User: The target is a RICIN domain-containing protein from Actinomycetes, and the binder is a 64-residue minibinder.

Target sequence, possibly a single domain of the protein: MSLKHLLQVPARSSAAVLTAGAAALSGVALAAPAQAAPFYVEISPQSAPGKAIADSVSGSGFGNVVLRTDSTANSQRWEMKQVANLGGSKLAFNYINKEGGCLDVANKSRVSGVKLVVAQCDGSFSQQWIRDFSVNTTFLETQNRNSGLFMTADSTTSGTELKQRVAVGSFGQFWSVFGADPQ

Starting binder: MKVEKTLEKIKKLPNVDSVKLEEKNGWATLEVKANGRVYIEQTDDEEIMEKIAELMLKKVEELQ

Here is the predicted structure of the unmutated complex.
Amino acid sequence: MSLKHLLQVPARSSAAVLTAGAAALSGVALAAPAQAAPFYVEISPQSAPGKAIADSVSGSGFGNVVLRTDSTANSQRWEMKQVANLGGSKLAFNYINKEGGCLDVANKSRVSGVKLVVAQCDGSFSQQWIRDFSVNTTFLETQNRNSGLFMTADSTTSGTELKQRVAVGSFGQFWSVFGADPQ
Amino acid sequence: MKVEKTLEKIKKLPNVDSVKLEEKNGWATLEVKANGRVYIEQTDDEEIMEKIAELMLKKVEELQ
Repeated sequence: MSLKHLLQVPARSSAAVLTAGAAALSGVALAAPAQAAPFYVEISPQSAPGKAIADSVSGSGFGNVVLRTDSTANSQRWEMKQVANLGGSKLAFNYINKEGGCLDVANKSRVSGVKLVVAQCDGSFSQQWIRDFSVNTTFLETQNRNSGLFMTADSTTSGTELKQRVAVGSFGQFWSVFGADPQ
Repeated sequence: MKVEKTLEKIKKLPNVDSVKLEEKNGWATLEVKANGRVYIEQTDDEEIMEKIAELMLKKVEELQ
């Protein structure tokens, strides 16, 4: 739609944002405030509390996501950024690696058993992960918004590739979030 | 509020080093340091933050 069309629809209020400077107007006052300063976490499965998920490639590269022994490495530091409120006490998050990129499913697949990867952040549902806070458990499932499948560690050993899978109730599908560095 | 009551329970547990709730621009960040771990969550949903505080209380109690 051309910009000229908008200018040719003179509203009685003239500027769509009147004297906009009122700041109480919904259009201006609701420019969403920036989320609080990012903090970094490590993310550990209930099956292996001494392990954390990590990008398998260090530095600016994007790799498969794997379990690693808990350490201070940047590749196992994540910002969990809330990006949607789904109602029913469910929140969706991007998991942003400290070295760059978002937790995603390979090729944005909806298939059970497909590996998780770090990919350039693109806002897609495959990069959004749902946590349900209505449950009465201290470890939470982490559900991919695109596929409906769950973040899964099939094994407890370092190097285990994370995958999305149907829910099977295993402790490798329940996750805890710990603050990683002093903020 | 309910969050504050839950945070007071957490503060009284013997293994808790600190409880910090920061509210800024409609976002709340809850940080609990306990048992050599840091439990941290952030949301703009007040009812969910109440549930988060209850989960943190349960987590800290379970790690005793």

Where does the binder sit?

Expert: The site spans several target strands and loops, mixing the aromatic Phe39, Phe133 and Phe178 with the polar Gln82, Arg131 and Thr138. The binder's third strand hydrogen-bonds to the backbone of target Gly179, while its second helix lies along the target loop from Phe133 to Thr138. All structures and outcomes here come from computation, not measurement. Each round mutates the best design so far, called the parent, and is compared with it.

User: What happens with I10M/W27Q/Y39W?

Expert: This variant is predicted to bind much more weakly. Trp27, on the binder's second strand, rests against target Gln35 and Gln82, whereas glutamine only grazes Gln82. Binder position 39 still meets target Phe178, and position 10, in the first helix, has no lasting contact either way. The binder shifts and loses contacts elsewhere. Removing the ring at 27 may contribute, but this round cannot separate the mutations.

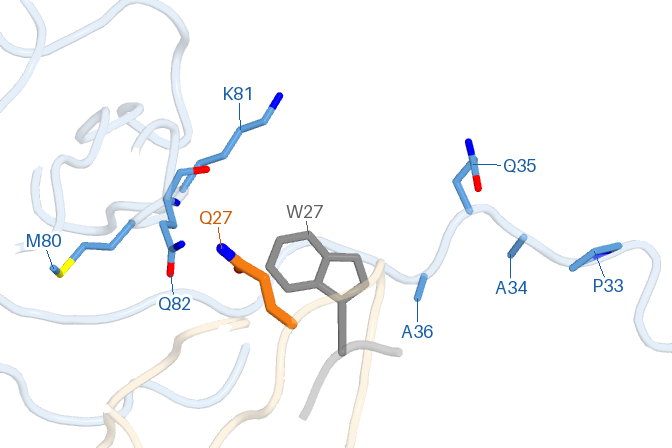
W27Q near target Gln35 and Gln82, with the old side chain gray, the new one orange and target residues blue. In every panel, a dashed line is a polar contact in that particular model; the description keeps to bonds found in a majority of the models.

User: And T43Y?

Expert: It is expected to reduce affinity sharply. Thr43, at the end of the binder's third strand, hydrogen-bonds to target Gln82. With tyrosine, the binder cannot be placed reliably. Both side chains carry a hydroxyl, but the ring probably holds it too far out for that bond.

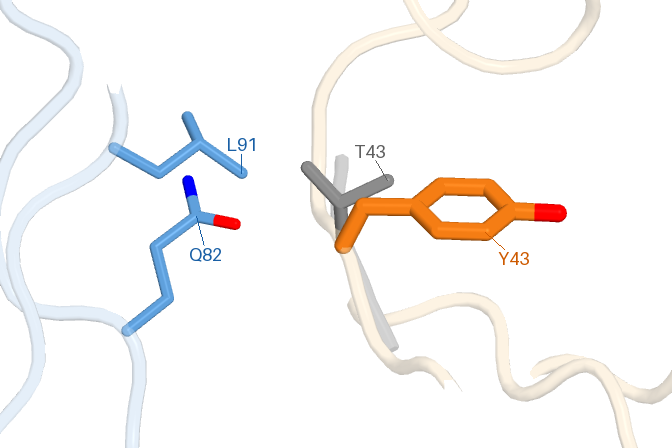
T43Y overlaid on the parent's pose, beside target Gln82 and Leu91.

User: What does I48V do?

Expert: It is predicted to be harmless, with no clear gain, so the parent keeps Ile48. This second-helix residue nestles against target Ser89, Leu91 and Phe133, and valine reaches the same partners as the binder shifts. A slightly smaller branched hydrophobic side chain apparently serves about as well.

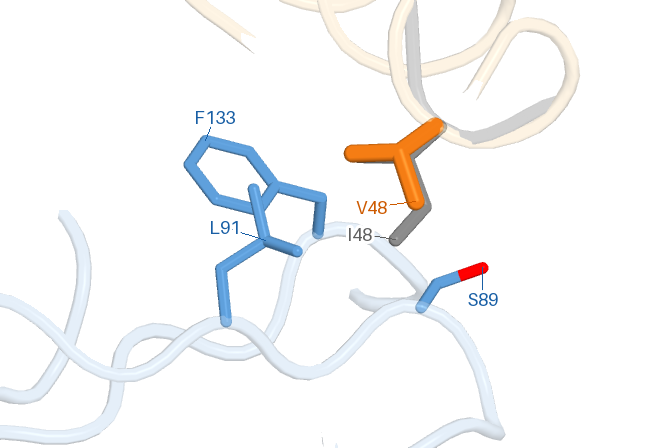
I48V with target Ser89, Leu91 and Phe133, the parent overlaid on the variant's pose.

User: How about R37K/Q42N/I52V?

Expert: The combination is predicted to be very harmful. In the parent, third-strand Arg37 and Gln42 lie against target Phe178 and Phe39 respectively, and helical Ile52 meets target Phe133. The variant has no dependable pose. Trimming side chains at all these rings may loosen the fit, though no single mutation can be blamed.

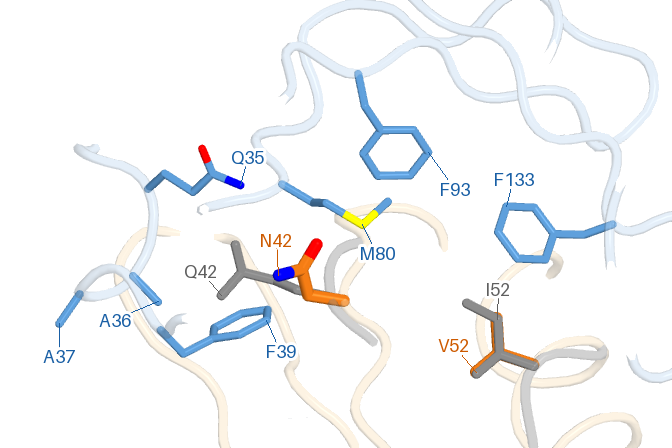
Q42N/I52V overlaid on the parent's pose, near target Phe39 and Phe133.

User: What comes of T29I/Q42V/I52E?

Expert: Much weaker binding is predicted, and the binder's placement is uncertain. Its second-strand Thr29 has no stable contact in the parent, while Gln42 and Ile52 touch target Phe39 and Phe133. Putting a carboxylate against Phe133 is a plausible cost, since burying a charge strips away its water, but the other mutations may also matter.

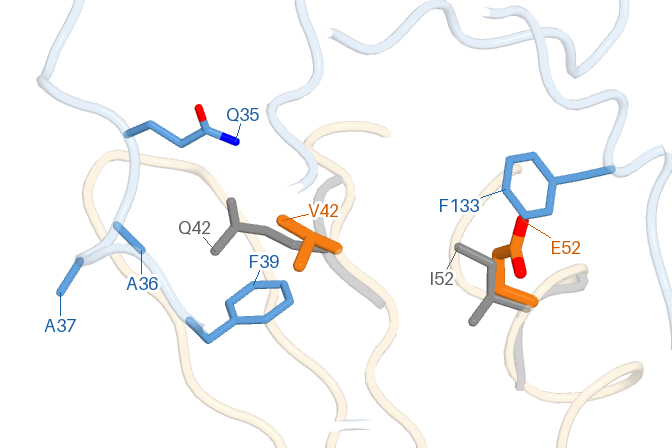
Q42V/I52E superimposed on the parent's pose, with target Phe39 and Phe133.

User: What about E41N?

Expert: Affinity is expected to fall steeply. The binder's third-strand Glu41 forms a salt bridge with target Arg131. The shorter, neutral asparagine loses it and only brushes nearby hydrophobic residues. Binder Val38 also switches its backbone pairing from target Gly179 to Ala180, suggesting that the salt bridge helps keep the strand aligned.

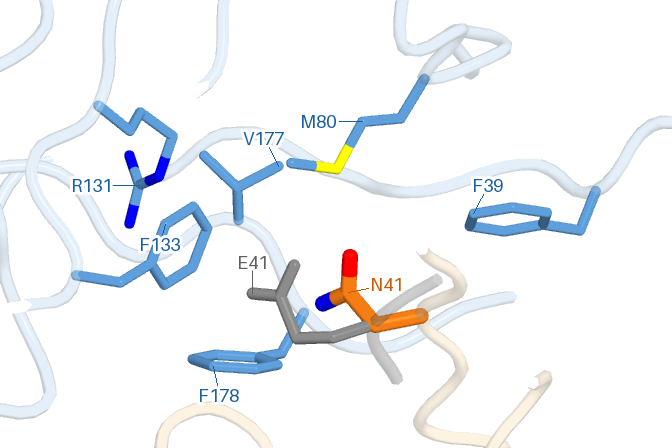
E41N among target Arg131, Phe39, Met80 and Phe178.

User: How does I40A/K51Y/K58R fare?

Expert: It is predicted to bind far more weakly. The parent's strand residue Ile40 touches target Phe39. On the binder's helix, Lys51 lies against target Ser89 and Phe133, and Lys58 hydrogen-bonds to the backbone of target Asn136. Alanine removes hydrophobic surface and tyrosine may crowd the loop, but without a trustworthy pose these remain guesses.

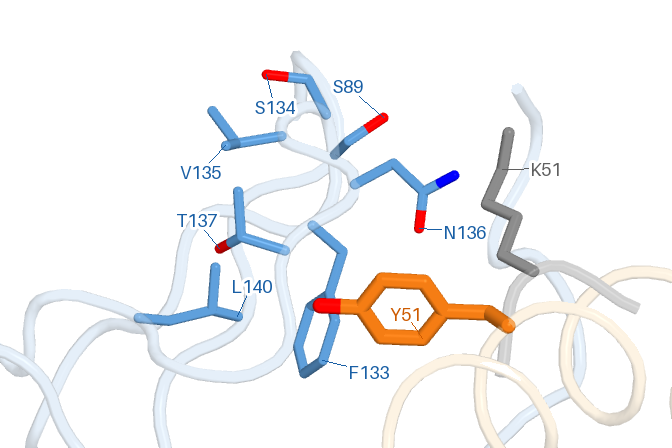
K51Y beside target Ser89, Phe133 and Ser134.

User: And Q42M?

Expert: This mutation is predicted to be strongly harmful. Methionine touches target Phe39 just as the binder's Gln42 does, although the pose shifts. The contacts do not explain so large a loss.

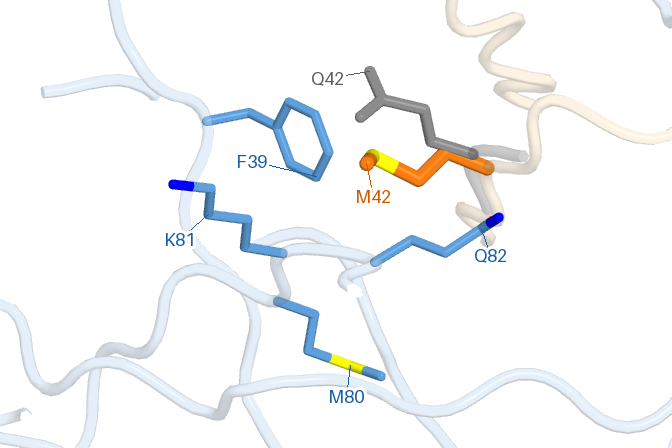
Q42M near target Phe39 and Met80, the parent overlaid on the variant's pose.

User: What does Q42F do at the same position?

Expert: It is expected to reduce affinity greatly. The new ring leaves target Phe39 for Ala37, Met80 and Phe93, the binder moves, and its Thr43 loses the hydrogen bond to target Gln82. Accommodating the ring may cost more than the new hydrophobic contacts return.

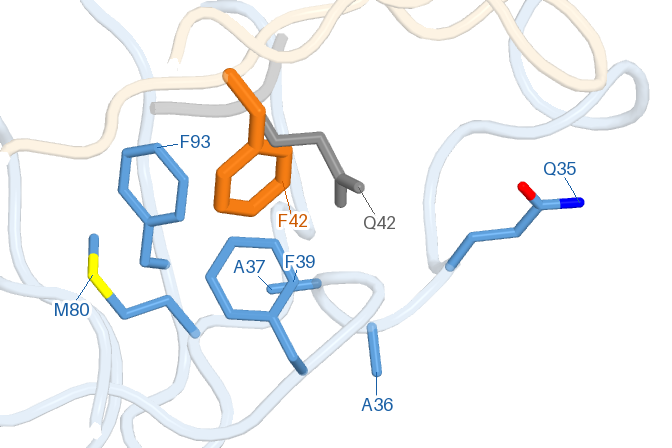
Q42F with target Ala37, Phe39, Met80 and Phe93.

User: What is the outcome of I48Y?

Expert: Binding is predicted to be much weaker. The binder's Ile48 fits against target Ser89, Leu91 and Phe133, but tyrosine yields no convincing complex. Since valine is tolerated, the patch probably suits a compact aliphatic group better than a large ring with a polar tip.

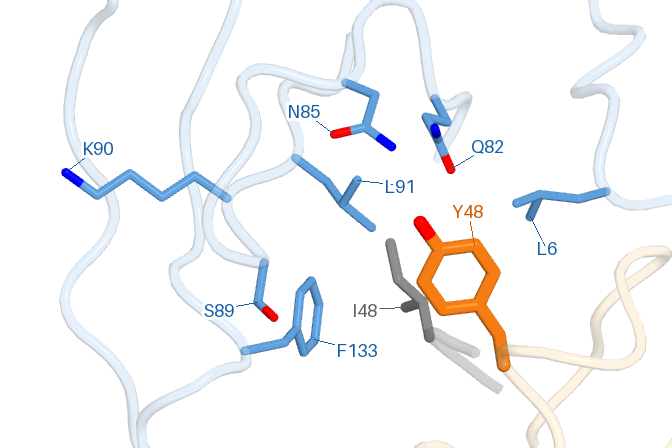
I48Y among target Asn85, Ser89, Leu91 and Phe133.

User: What about R37K by itself?

Expert: Affinity is expected to stay about the same, and the parent keeps Arg37. Lysine is also long and positive, and it still rests on target Phe178 after a shift in pose. That points to Q42N, I52V or their combination with lysine as the trouble in the earlier round.

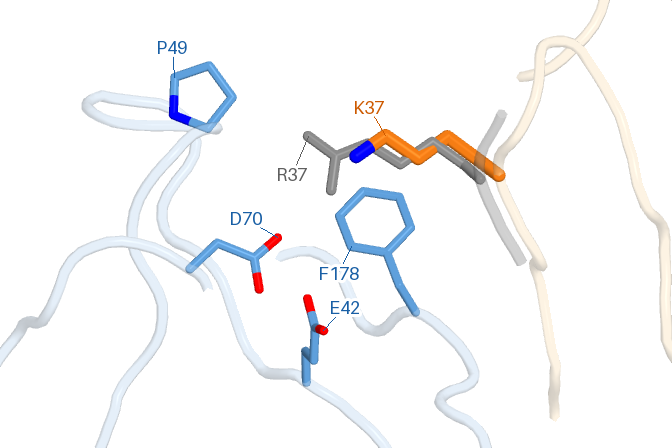
R37K near target Glu42, Pro49, Asp70 and Phe178.

User: How does I40M/K51D/K58Q turn out?

Expert: These mutations are predicted to be very harmful together, leaving the binding mode unresolved. The binder's Ile40, against target Phe39, loses its strand-favoring branch, and the lysines along the target's Phe133 to Thr138 loop become shorter and lose their positive charge. Any of these changes could be responsible.

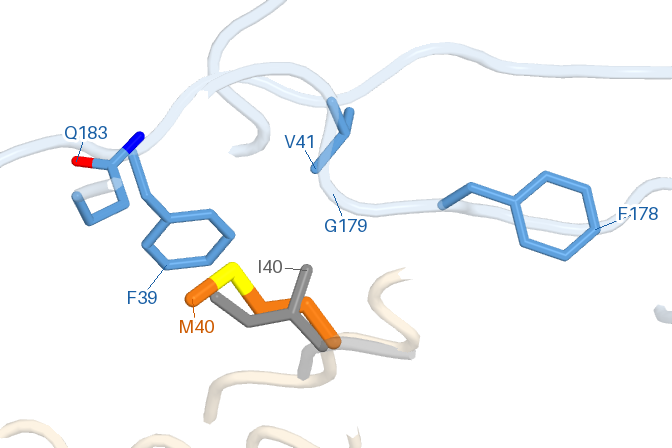
I40M overlaid on the parent's pose, with target Phe39, Val41 and Phe178.

User: And T29N/E41D/I48R?

Expert: A large drop in affinity is expected, with no reliable placement of the binder. Its Thr29 has no regular contact to lose. Aspartate at 41 keeps the charge but may fall short of target Arg131, while arginine at 48 brings bulk and charge to target Leu91 and Phe133. Neither effect is isolated here.

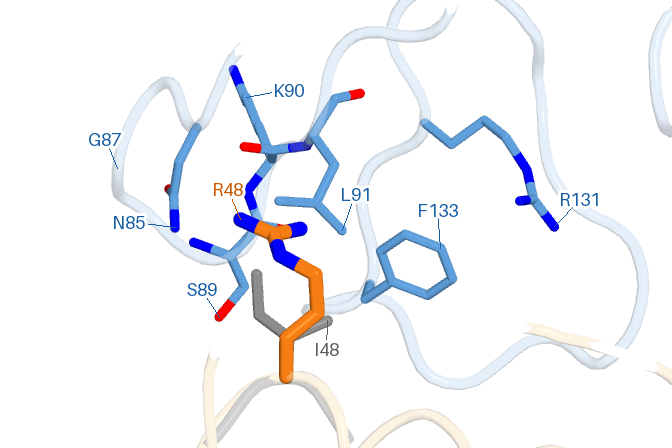
I48R superimposed on the parent's pose, near target Leu91, Arg131 and Phe133.

User: What happens with W27N?

Expert: The variant is predicted to bind far more weakly. Tryptophan's broad face covers target Gln35 and Gln82, whereas asparagine hardly reaches Gln82. The binder shifts, and its Asp44 gains a backbone hydrogen bond to target Gln82, which apparently does not make up for the lost packing.

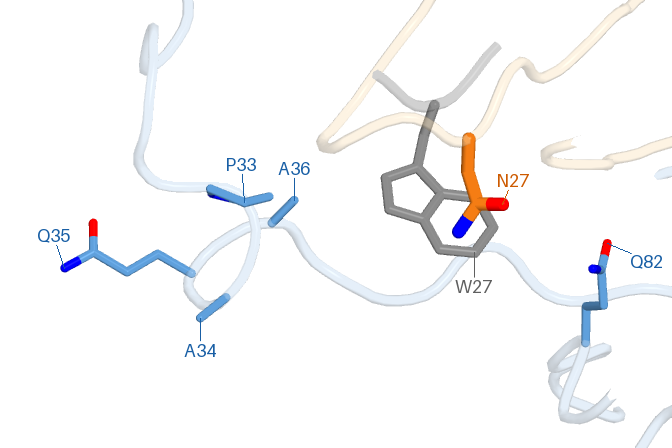
W27N beside target Gln35, Ala36 and Gln82.

User: How about W27Q/I40V/Q42M?

Expert: This combination is predicted to bind more tightly, and it becomes the parent. In a shifted pose, binder Gln27 gives up tryptophan's contact with target Gln35 but hydrogen-bonds to the backbone of Met80 and Gln82. Binder Val40 keeps target Phe39, adds Val177 and Phe178, and pairs backbone to backbone with Val177. Binder Met42 leaves target Phe39 for the hydrophobic Met80 and Phe93, while the binder's Lys24 and Glu31 now touch that vacated ring.

Q42M alone is predicted to be very harmful, as is W27Q in its earlier combination. Perhaps the smaller valine lets the strand settle where glutamine and methionine can reach new partners. I40V is not tried alone, however, so the credit belongs to the set.

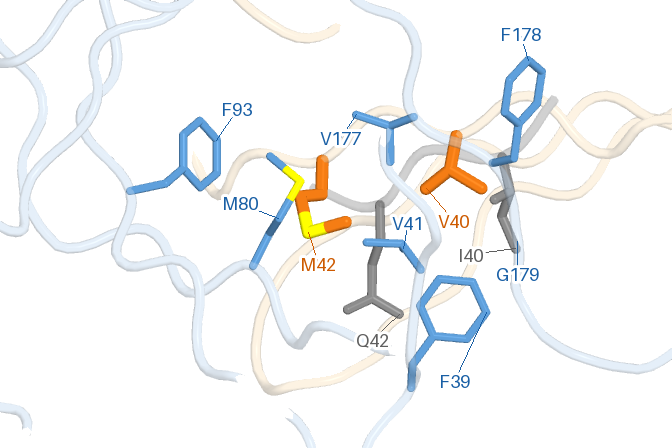
I40V/Q42M with target Phe39, Met80, Phe93, Val177 and Phe178.

User: What does V38A/V40M/K59S do to this parent?

Expert: It is expected to reduce affinity substantially. Binder positions 38 and 40 keep their backbone pairing, but alanine loses the packing against target Gly179, which methionine picks up. On the helix, binder Lys59 hydrogen-bonds to target Ser176 and the Thr138 backbone, while serine scarcely reaches Thr138. The binder's Lys58 and Glu62 also lose contacts with that threonine, so a loosened helix end is one likely contributor.

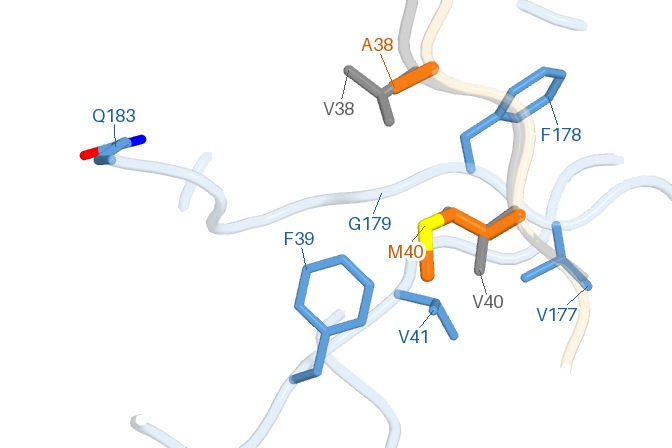
V38A/V40M near target Phe39, Val177, Phe178 and Gly179.

User: And L21V/G36I/K59Y?

Expert: The set is predicted to be severely harmful, and no credible pose emerges. The parent's first-strand Leu21 touches target Leu6. Its Gly36 has no persistent contact but may allow a loop shape that isoleucine resists, and tyrosine at 59 probably cannot reproduce lysine's bonds to target Thr138 and Ser176. Their separate costs are unknown.

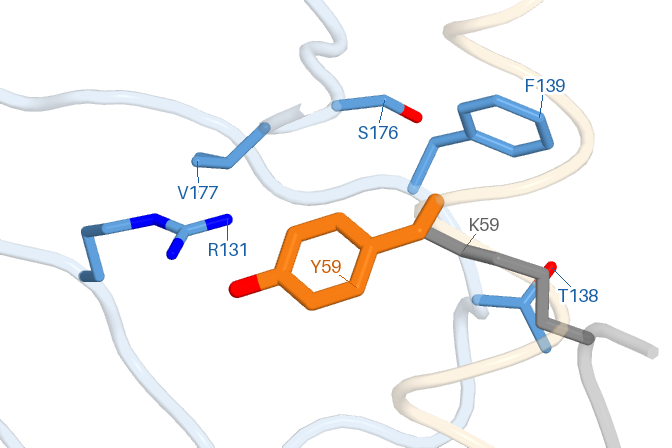
K59Y overlaid on the parent's pose, beside target Thr138 and Ser176.

User: What comes of D44K?

Expert: It is expected to enhance affinity and is carried forward. Asp44, in the loop after the binder's third strand, already hydrogen-bonds to target Gln82. Lysine keeps the bond made by the binder's backbone, bonds to Gln82's own backbone and lies against that residue. Binder Asp45 gains a bond to target Gln82 and packing with Asn85, although binder Gln27 stops packing against Gln82. Lysine's reach and hydrogen-bond donor probably suit this spot better than a short carboxylate.

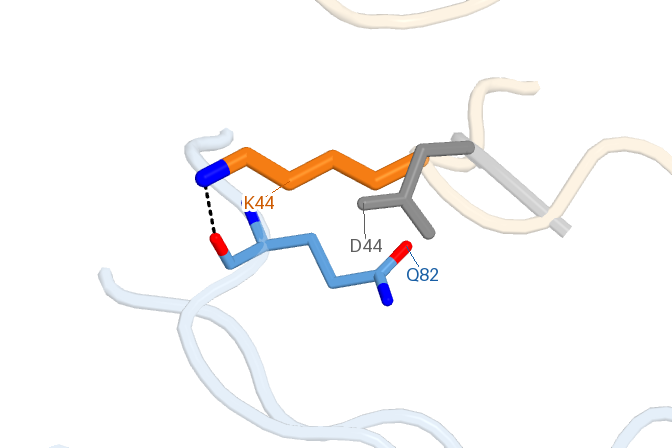
D44K beside target Gln82.

User: Which design is best overall?

Expert: The design carrying W27Q/I40V/Q42M/D44K is best. It is predicted to bind more tightly than the start, and its interface is modelled with confidence.

Final binder: MKVEKTLEKIKKLPNVDSVKLEEKNGQATLEVKANGRVYVEMTKDEEIMEKIAELMLKKVEELQ

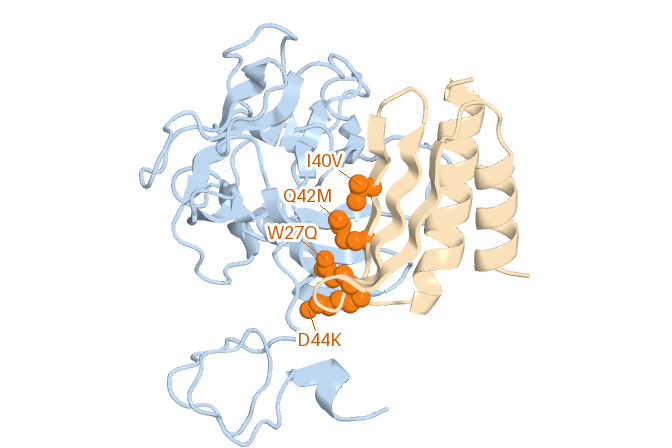
The whole final complex, with the target pale blue, the binder pale orange and the side chains that differ from the start as orange spheres.

User: What does this target want from a binder?

Expert: The predictions favor a strand that pairs with the backbone of target Val177 and Gly179, with valines at binder positions 38 and 40. They favor glutamate at 41 to reach target Arg131, and accept arginine or lysine at 37 against target Phe178. Methionine at 42, against target Met80 and Phe93, is favored together with binder Gln27 and Val40, but not alone.

Around target Gln82, they favor a hydrogen-bond network from binder Gln27, Thr43, Lys44 and Asp45. On the helix, they favor a compact hydrophobic side chain at 48 facing target Leu91 and Phe133. The best design also keeps Ile52 on that ring and the long Lys51, Lys58 and Lys59 along the target loop, though the evidence for these comes only from combined mutations.

The predictions argue against tyrosine at binder positions 43 or 48, phenylalanine at 42, and asparagine at 27 or 41, each judged in the starting design. Less certainly, they discourage charges at 48 or 52 and a short side chain at 59.